# An antibody Fv against a Methanomicrobiales DGC domain protein

The starting design is an antibody Fv that lays its third heavy-chain loop, CDR-H3, along a strand of the target, a DGC domain protein from Methanomicrobiales. All structures here are computed, and each outcome reflects a prediction about the interface, not a measured affinity.

Starting design: VH: EVQLVESGAEVKKPGASVKVSCKASGYTFTDHFMHWVRQAPGQRLEWMGWIYPAKGTTKYSQKFQDRVTITRDTSASTAYMELSSLRSEDTAIYYCARRPEFREGGVVYYSRGVLGYWGQGTLVTVSS VL: QSALTQPASVSGSPGQSITISCTGTSSDVGYGDYVSWFQQHPGKAPKLMLYDVSKRPSGVSSRFSGSKSGNTASLTISGLQAEDEADYYCSSTTRQRDIVFGGGTKLTVL

Target: MAFTVVACSGISSTGKLTAQTGTALLHRCGGQIEACVGARAAALEDAVRHADRILILDGCEDCCGMKKVRALGVEPDLHVVATACGIKKRGMDDPQYAEIECLAAAVRAAMGECRK

Modelled complex:
Amino acid sequence: MAFTVVACSGISSTGKLTAQTGTALLHRCGGQIEACVGARAAALEDAVRHADRILILDGCEDCCGMKKVRALGVEPDLHVVATACGIKKRGMDDPQYAEIECLAAAVRAAMGECRK
Amino acid sequence: EVQLVESGAEVKKPGASVKVSCKASGYTFTDHFMHWVRQAPGQRLEWMGWIYPAKGTTKYSQKFQDRVTITRDTSASTAYMELSSLRSEDTAIYYCARRPEFREGGVVYYSRGVLGYWGQGTLVTVSS
Amino acid sequence: QSALTQPASVSGSPGQSITISCTGTSSDVGYGDYVSWFQQHPGKAPKLMLYDVSKRPSGVSSRFSGSKSGNTASLTISGLQAEDEADYYCSSTTRQRDIVFGGGTKLTVL
């Protein structure tokens, strides 16, 4: 069973990080991830309701992706928060490559443990 | 510590309604779905539905959808389950229950249909 | 609402192992790995013993193990003890995320 990633996709550094990391994961892990959708996208509800498994990728404790998905009446399978993984919120700065790799690694590790 | 404390036992006549409360503490009430499950004497557990307290959104099992209403009061951190048009077969213990979180660092792992925190149960007796 | 099928009762002697089955359909037990097991002593709320077929929450003895094949899940209790005497319920979810419970199994420790 593959994951649909819901990325918070906010304008903060960690919000932008979720969008870029979700895209990178979709291209690199196509066997485990079948889709990546933004939490504000028009397609969110359709994507969530058709997903086998849902991974929420939030930038910070505001948890905007989680809130959007729960508001649709859906409980996710996995929730990763970038700031809880040690990535600092840096205002509206662009994501750094090292941050993308760090968050992607955390997500890949979580998906492997979740599948067991 | 997560605690779910339910209202006291009730005795009702057929045709009446009952409203059971479930006061939550030890976590942010609006962040988690609250489930309701009942158990008739000597019988299996039956899932009745859930509420997402932040929005008041509900889902009901098909068996109960015509008679159950689940609500909440976010200022009181309390969920309510109301069952109408009571019959003798509605005599049961009614539980509120919440899904646990399994946390490893910055990752929260959820499992579907897992109920890890339970209220103490409210006995509702329906008799003429 | 569908019910999952469990044996009505099982028994064993202290120190033995027993297995309780839980049979559903491809729409619940056979869909994903979303099977949980609950222990219930008389007058008490259910206690979660296993989730995701075989995972133990913190504080649950390794004597409790689980497996699944097709539409049938199993709970195995090894090294039976007197306090294991209780009712045991399985649960699963549908693709629509409805929760379905089994009929329950009374375990007697002889």

HC and LC denote the binder's heavy and light chains, each numbered sequentially. HC Gly106, Val108 and Tyr110 pair their backbones with target Val81, His79 and Asp77. HC Phe33, Trp50 and Tyr52 cover a helix end and loop spanning target Arg70 to Glu75. HC Arg99, HC Arg112 and LC Arg95 form salt bridges with target Glu75, Asp77 and Asp52, respectively.

Each mutant is built on and compared with the reference, the best design so far.

## 1. HC p.Gly106Arg and LC p.Tyr34His

Arginine replaces HC Gly106, the backbone partner of target Val81, and histidine replaces LC Tyr34, which rests against target Met1. Predicted affinity decreases, so the starting design remains the reference.

The arginine reaches target Ala84 and Cys85 but gives up the Val81 bond, while the histidine only grazes target Arg53 and Asp77. Disturbed strand pairing may be the cost, though either substitution could be responsible.

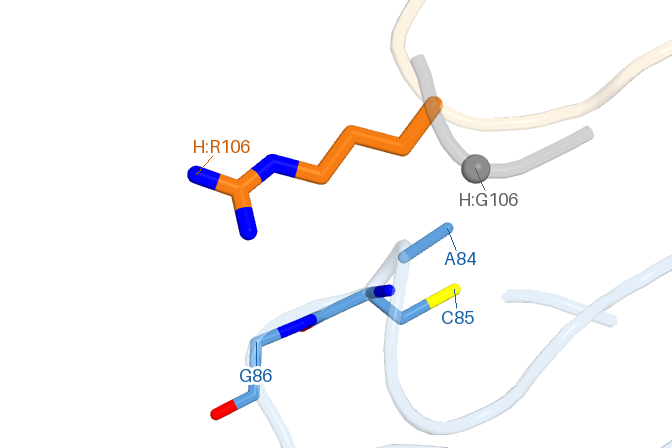
HC p.Gly106Arg beside target Ala84, Cys85 and Gly86, with the old residue in gray, the new in orange and the target in blue. Dashes in these pictures mark polar contacts in a single prediction; some don't hold up in repeat predictions, and the text doesn't count them.

## 2. HC p.Arg112Ser

HC Arg112, here changed to serine, bonds to the backbone of target Asp52 and pairs with the charge of target Asp77. The mutant is a far poorer predicted binder and is dropped.

The model cannot place it reliably, so its contacts are unknown. Serine probably lacks the reach and charge suited to this acidic patch.

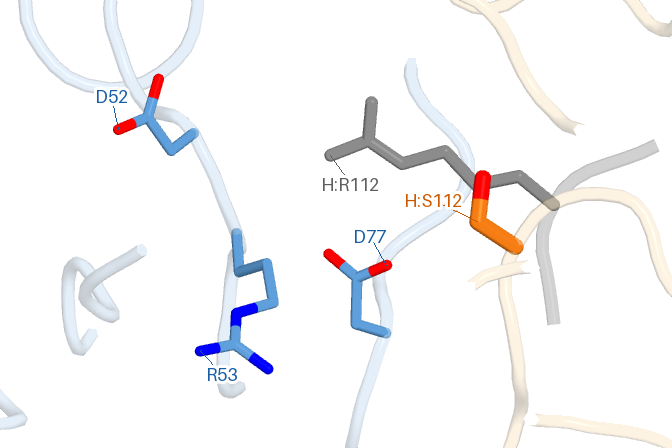
HC p.Arg112Ser with target Asp52, Arg53 and Asp77.

## 3. HC p.Val107Ser

Serine takes the place of HC Val107, which lies against target Val80 and Ala110. Predicted affinity increases, and this mutant becomes the reference.

The serine only brushes those residues and target His79, so contacts do not explain the gain. A smaller side chain may let the loop settle more easily along the strand.

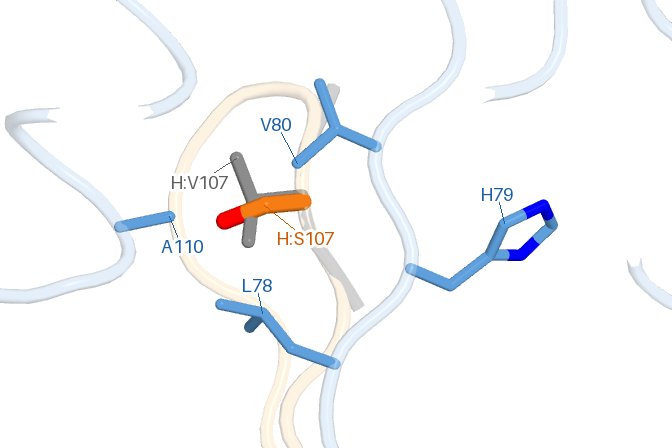
HC p.Val107Ser near target Leu78, His79, Val80 and Ala110.

## 4. HC p.Asp31Ser and HC p.Tyr110Trp

HC Asp31 bonds to target Arg70 through its backbone. HC Tyr110 also hydrogen-bonds to Arg70 and sits against target Met66, Pro76 and Asp77. With serine and tryptophan in their places, the design is less likely to bind, by the model, and neither is kept.

Both positions retain their backbone bonds, but tryptophan loses the Arg70 bond and leans toward target His79. The larger ring is the likelier cause, although it is not tested alone.

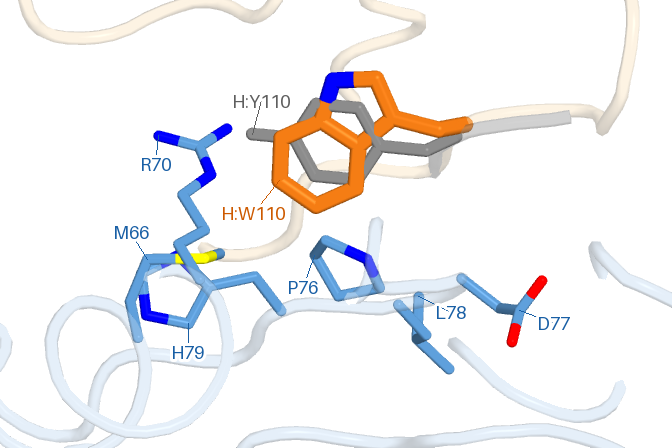
HC p.Tyr110Trp among target Met66, Arg70, Pro76, Asp77 and His79.

## 5. HC p.Thr57Ile and HC p.Glu104Arg

HC Thr57 in CDR-H2 skims target Ala71 and Gly73, while HC Glu104 in CDR-H3 has no lasting partner. Changing them to isoleucine and arginine gives a better predicted binder, and both carry forward.

Isoleucine settles against target Ala71, and arginine comes just within reach of target Glu113. Added nonpolar contact, a better charge match or both could account for the gain.

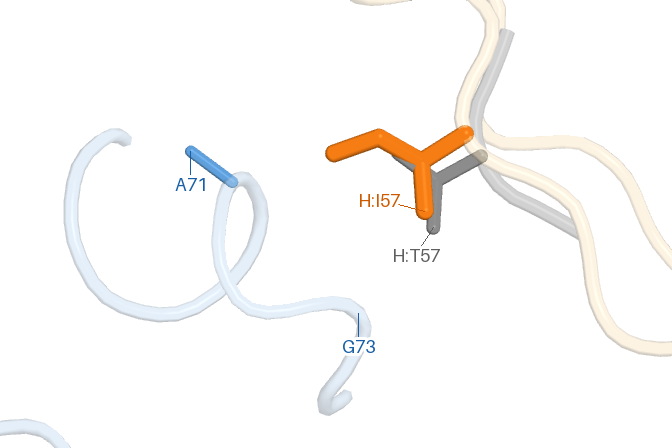
HC p.Thr57Ile next to target Ala71 and Gly73.

## 6. HC p.Tyr52Trp

HC Tyr52, which lies on the target helix at Arg70 and Ala71, becomes tryptophan. Predicted affinity decreases sharply, and tyrosine stays.

Tryptophan touches the same residues, but HC Lys55 loses target Ala71 and LC Tyr34 loses a hydrogen bond to target Arg53. Losses in both chains suggest that the extra bulk shifts how the Fv sits.

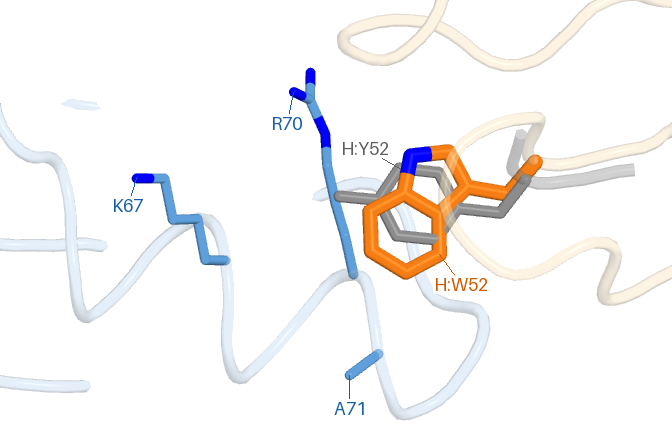
HC p.Tyr52Trp with target Lys67, Arg70 and Ala71.

## 7. HC p.His32Phe and HC p.Ser111Pro

Phenylalanine and proline replace HC His32 and Ser111, neither of which consistently touches the target. By the model, this mutant is more likely to bind, and it takes over as the reference.

Phenylalanine only grazes target Arg70, and proline finds no regular partner. Elsewhere, LC Tyr31 and Arg97 gain hydrogen bonds to target Asp52, while HC Arg112 loses its salt bridge with target Asp77. The benefit may be indirect, perhaps through proline stiffening CDR-H3, but neither substitution can be credited alone.

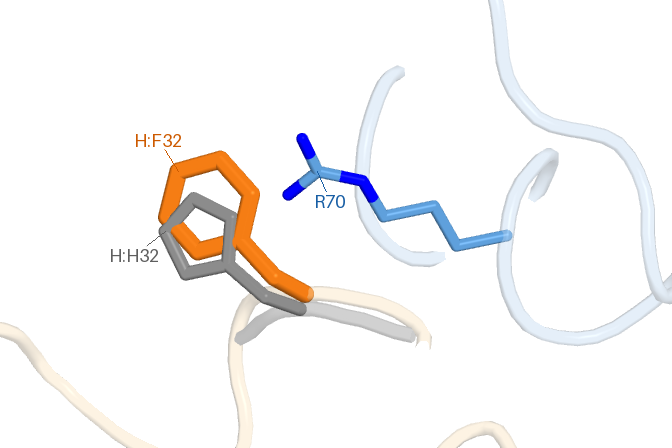
HC p.His32Phe and target Arg70.

## 8. HC p.Phe33Tyr and LC p.Tyr34Phe

A hydroxyl is added to HC Phe33, which covers target Arg70, Gly73, Val74 and Glu75, and removed from LC Tyr34, now in faint contact with target Met1 and Arg53. Predicted affinity is essentially unchanged, so the reference stands.

The new tyrosine bonds to the backbone of target Arg70 and Val74, and the new phenylalanine sits more firmly on Met1 and Arg53. Other contacts come and go, including a lost bond from LC Arg97 to target Asp52, so gains and losses may cancel.

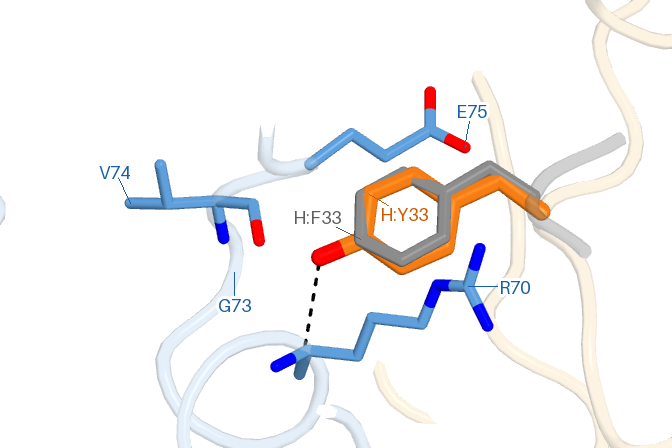
HC p.Phe33Tyr beside target Arg70, Gly73, Val74 and Glu75.

## 9. HC p.Arg112Phe and LC p.Arg97Gln

Both arginines bond to the backbone of target Asp52. HC Arg112 also rests on target Asp77, while LC Arg97 forms a salt bridge with it and bonds to the target Glu75 backbone. Substituting phenylalanine and glutamine makes a much poorer predicted binder, and both arginines stay.

No dependable binding arrangement emerges. Removing positive charge and hydrogen-bond donors from the acidic patch is a plausible cause, consistent with mutant 2, though each substitution's share is unknown.

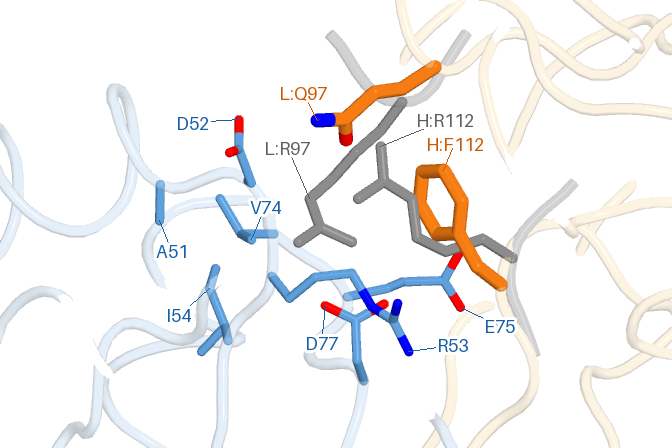
HC p.Arg112Phe and LC p.Arg97Gln around target Asp52, Glu75 and Asp77.

## 10. HC p.Tyr52Val

Valine replaces the HC Tyr52 ring that meets target Arg70 and Ala71. Predicted affinity decreases, and the reference holds.

Valine makes only glancing contact with target Arg70 and Gly73, and HC His35 loses a hydrogen bond to target Glu75. Together with mutant 6, this suggests a size preference: valine covers too little of the helix, and tryptophan crowds it.

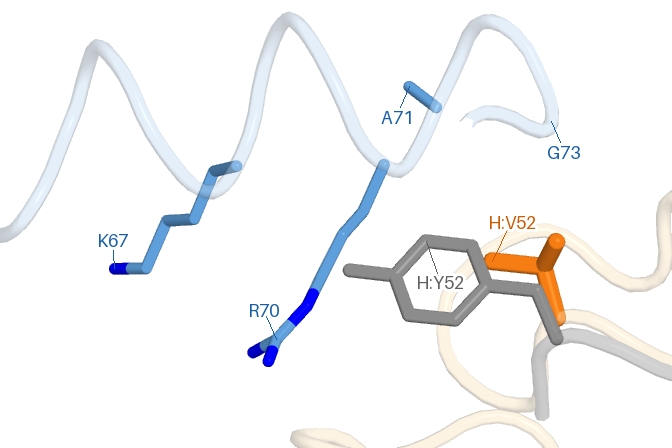
HC p.Tyr52Val near target Lys67, Arg70, Ala71 and Gly73.

## 11. HC p.Tyr110Gly

This substitution removes the HC Tyr110 side chain, which now lies against target Met66 and Asp77. The model rates the mutant less likely to bind, and it is set aside.

The backbone bond to target Asp77 survives, but the ring's contacts vanish, as do bonds from HC His35 to target Glu75 and from LC Arg97 to target Asp52. The ring probably helps seat the surrounding loops.

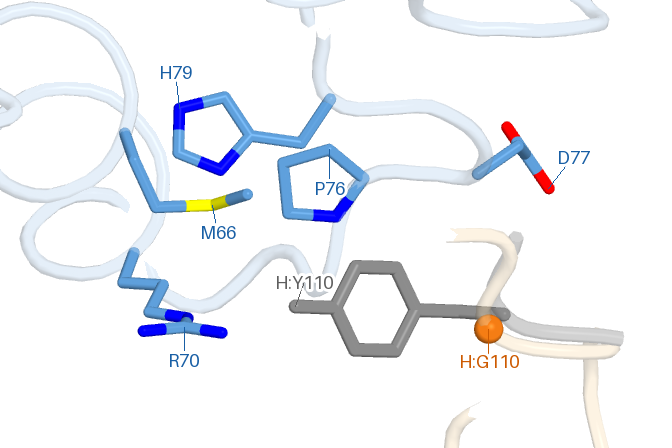
HC p.Tyr110Gly with target Met66, Arg70, Pro76, Asp77 and His79.

## 12. HC p.Phe32Leu

HC Phe32, at the fringe of target Arg70, becomes leucine. The result is a comparable predicted binder, and phenylalanine is retained.

Leucine touches Arg70 just as lightly. Added contacts from HC Tyr110 to target Arg70 and from HC Arg104 to target Glu113 bring no clear benefit. An aromatic ring seems unnecessary here.

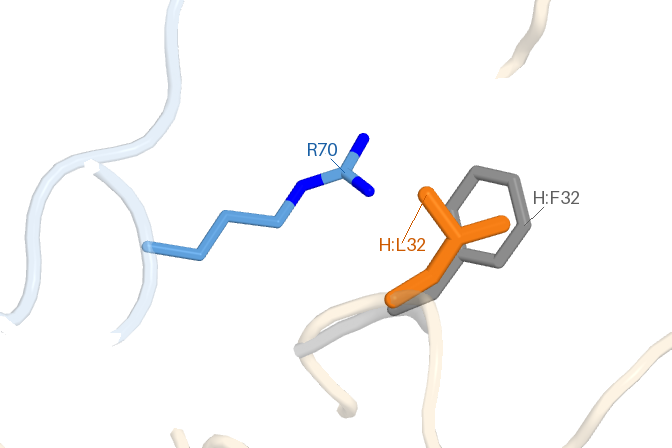
HC p.Phe32Leu beside target Arg70.

## 13. HC p.Phe32Val and LC p.Tyr31Phe

Valine replaces HC Phe32, with its marginal contact to target Arg70. Phenylalanine replaces LC Tyr31, which leans on target Met1 and hydrogen-bonds to target Asp52. Predicted affinity stays about level, and neither is adopted.

Valine falls out of regular contact, while phenylalanine keeps Met1 without the Asp52 bond. That bond appears dispensable, perhaps because binder arginines already engage Asp52.

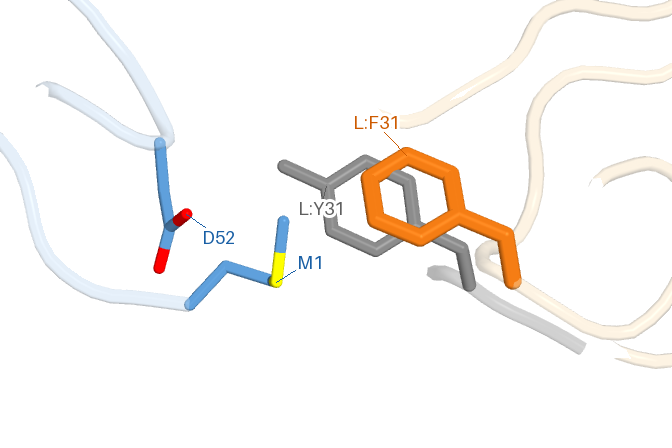
LC p.Tyr31Phe with target Met1 and Asp52.

## 14. HC p.Tyr110Val

HC Tyr110, resting on target Met66 and Asp77, is changed to valine. The mutant is far less likely to bind, by the model, so tyrosine remains.

Like glycine, valine keeps the backbone bond to Asp77 and loses the ring's contacts. The contacts do not show why its penalty is larger; branching close to the backbone may fit poorly here.

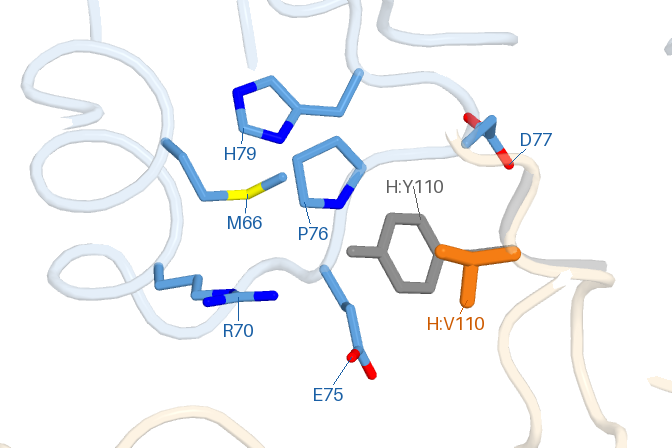
HC p.Tyr110Val among target Met66, Arg70, Pro76 and Asp77.

## 15. HC p.Ser107Asn and LC p.Arg97Asn

Asparagine replaces both HC Ser107, which skims target His79, Val80 and Ala110, and LC Arg97, which engages target Asp52, Glu75 and Asp77. Predicted affinity decreases, leaving the reference in place.

HC Asn107 sits closer against Val80 and Ala110, LC Asn97 disengages, and LC Tyr31 loses its bond to Asp52. The missing arginine is a likely cause, but renewed bulk at HC position 107 could also contribute, given mutant 3.

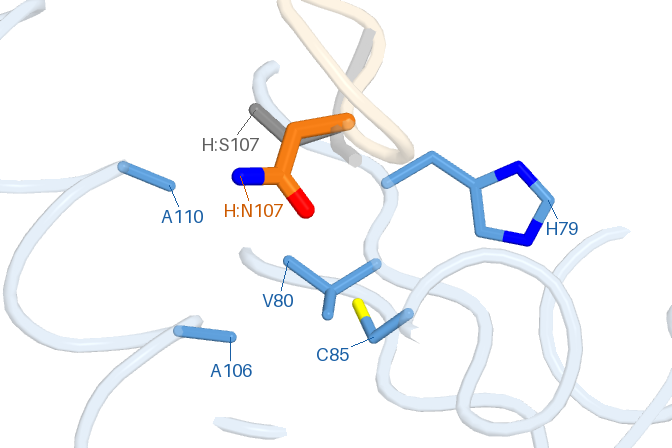
HC p.Ser107Asn near target His79, Val80 and Ala110.

## The final design

The best design is mutant 7, a far better predicted binder than the start, with a confidently modelled interface. It carries HC p.His32Phe, p.Thr57Ile, p.Glu104Arg, p.Val107Ser and p.Ser111Pro, with LC unchanged.

Final design: VH: EVQLVESGAEVKKPGASVKVSCKASGYTFTDFFMHWVRQAPGQRLEWMGWIYPAKGITKYSQKFQDRVTITRDTSASTAYMELSSLRSEDTAIYYCARRPEFRRGGSVYYPRGVLGYWGQGTLVTVSS VL: QSALTQPASVSGSPGQSITISCTGTSSDVGYGDYVSWFQQHPGKAPKLMLYDVSKRPSGVSSRFSGSKSGNTASLTISGLQAEDEADYYCSSTTRQRDIVFGGGTKLTVL

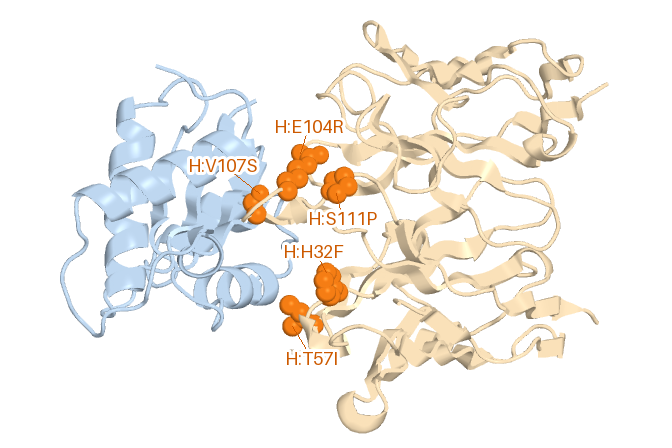
The final complex, with the target in pale blue, the binder in pale orange and side chains that differ from the start as orange spheres.

## What this target wants from a binder

The predictions favor long, positive side chains facing target Asp52, Glu75 and Asp77. Arginines at HC 99 and 112 and LC 95 and 97 supply them, although only HC Arg112 is tested alone.

Along the target strand, the favored design pairs its backbone through HC Val108 and Tyr110, with a small serine at HC 107. Tyrosine is the best residue tried both at HC 110, against target Met66, and at HC 52, against target Arg70 and Ala71. HC Phe33, Trp50 and Ile57 add nonpolar cover over the helix end and loop, while HC 32 tolerates several nonpolar side chains.

The predictions argue against stripping arginines from the acidic patch, enlarging or shrinking the tyrosines at HC 52 and 110, and assuming that an added hydrogen bond improves a design.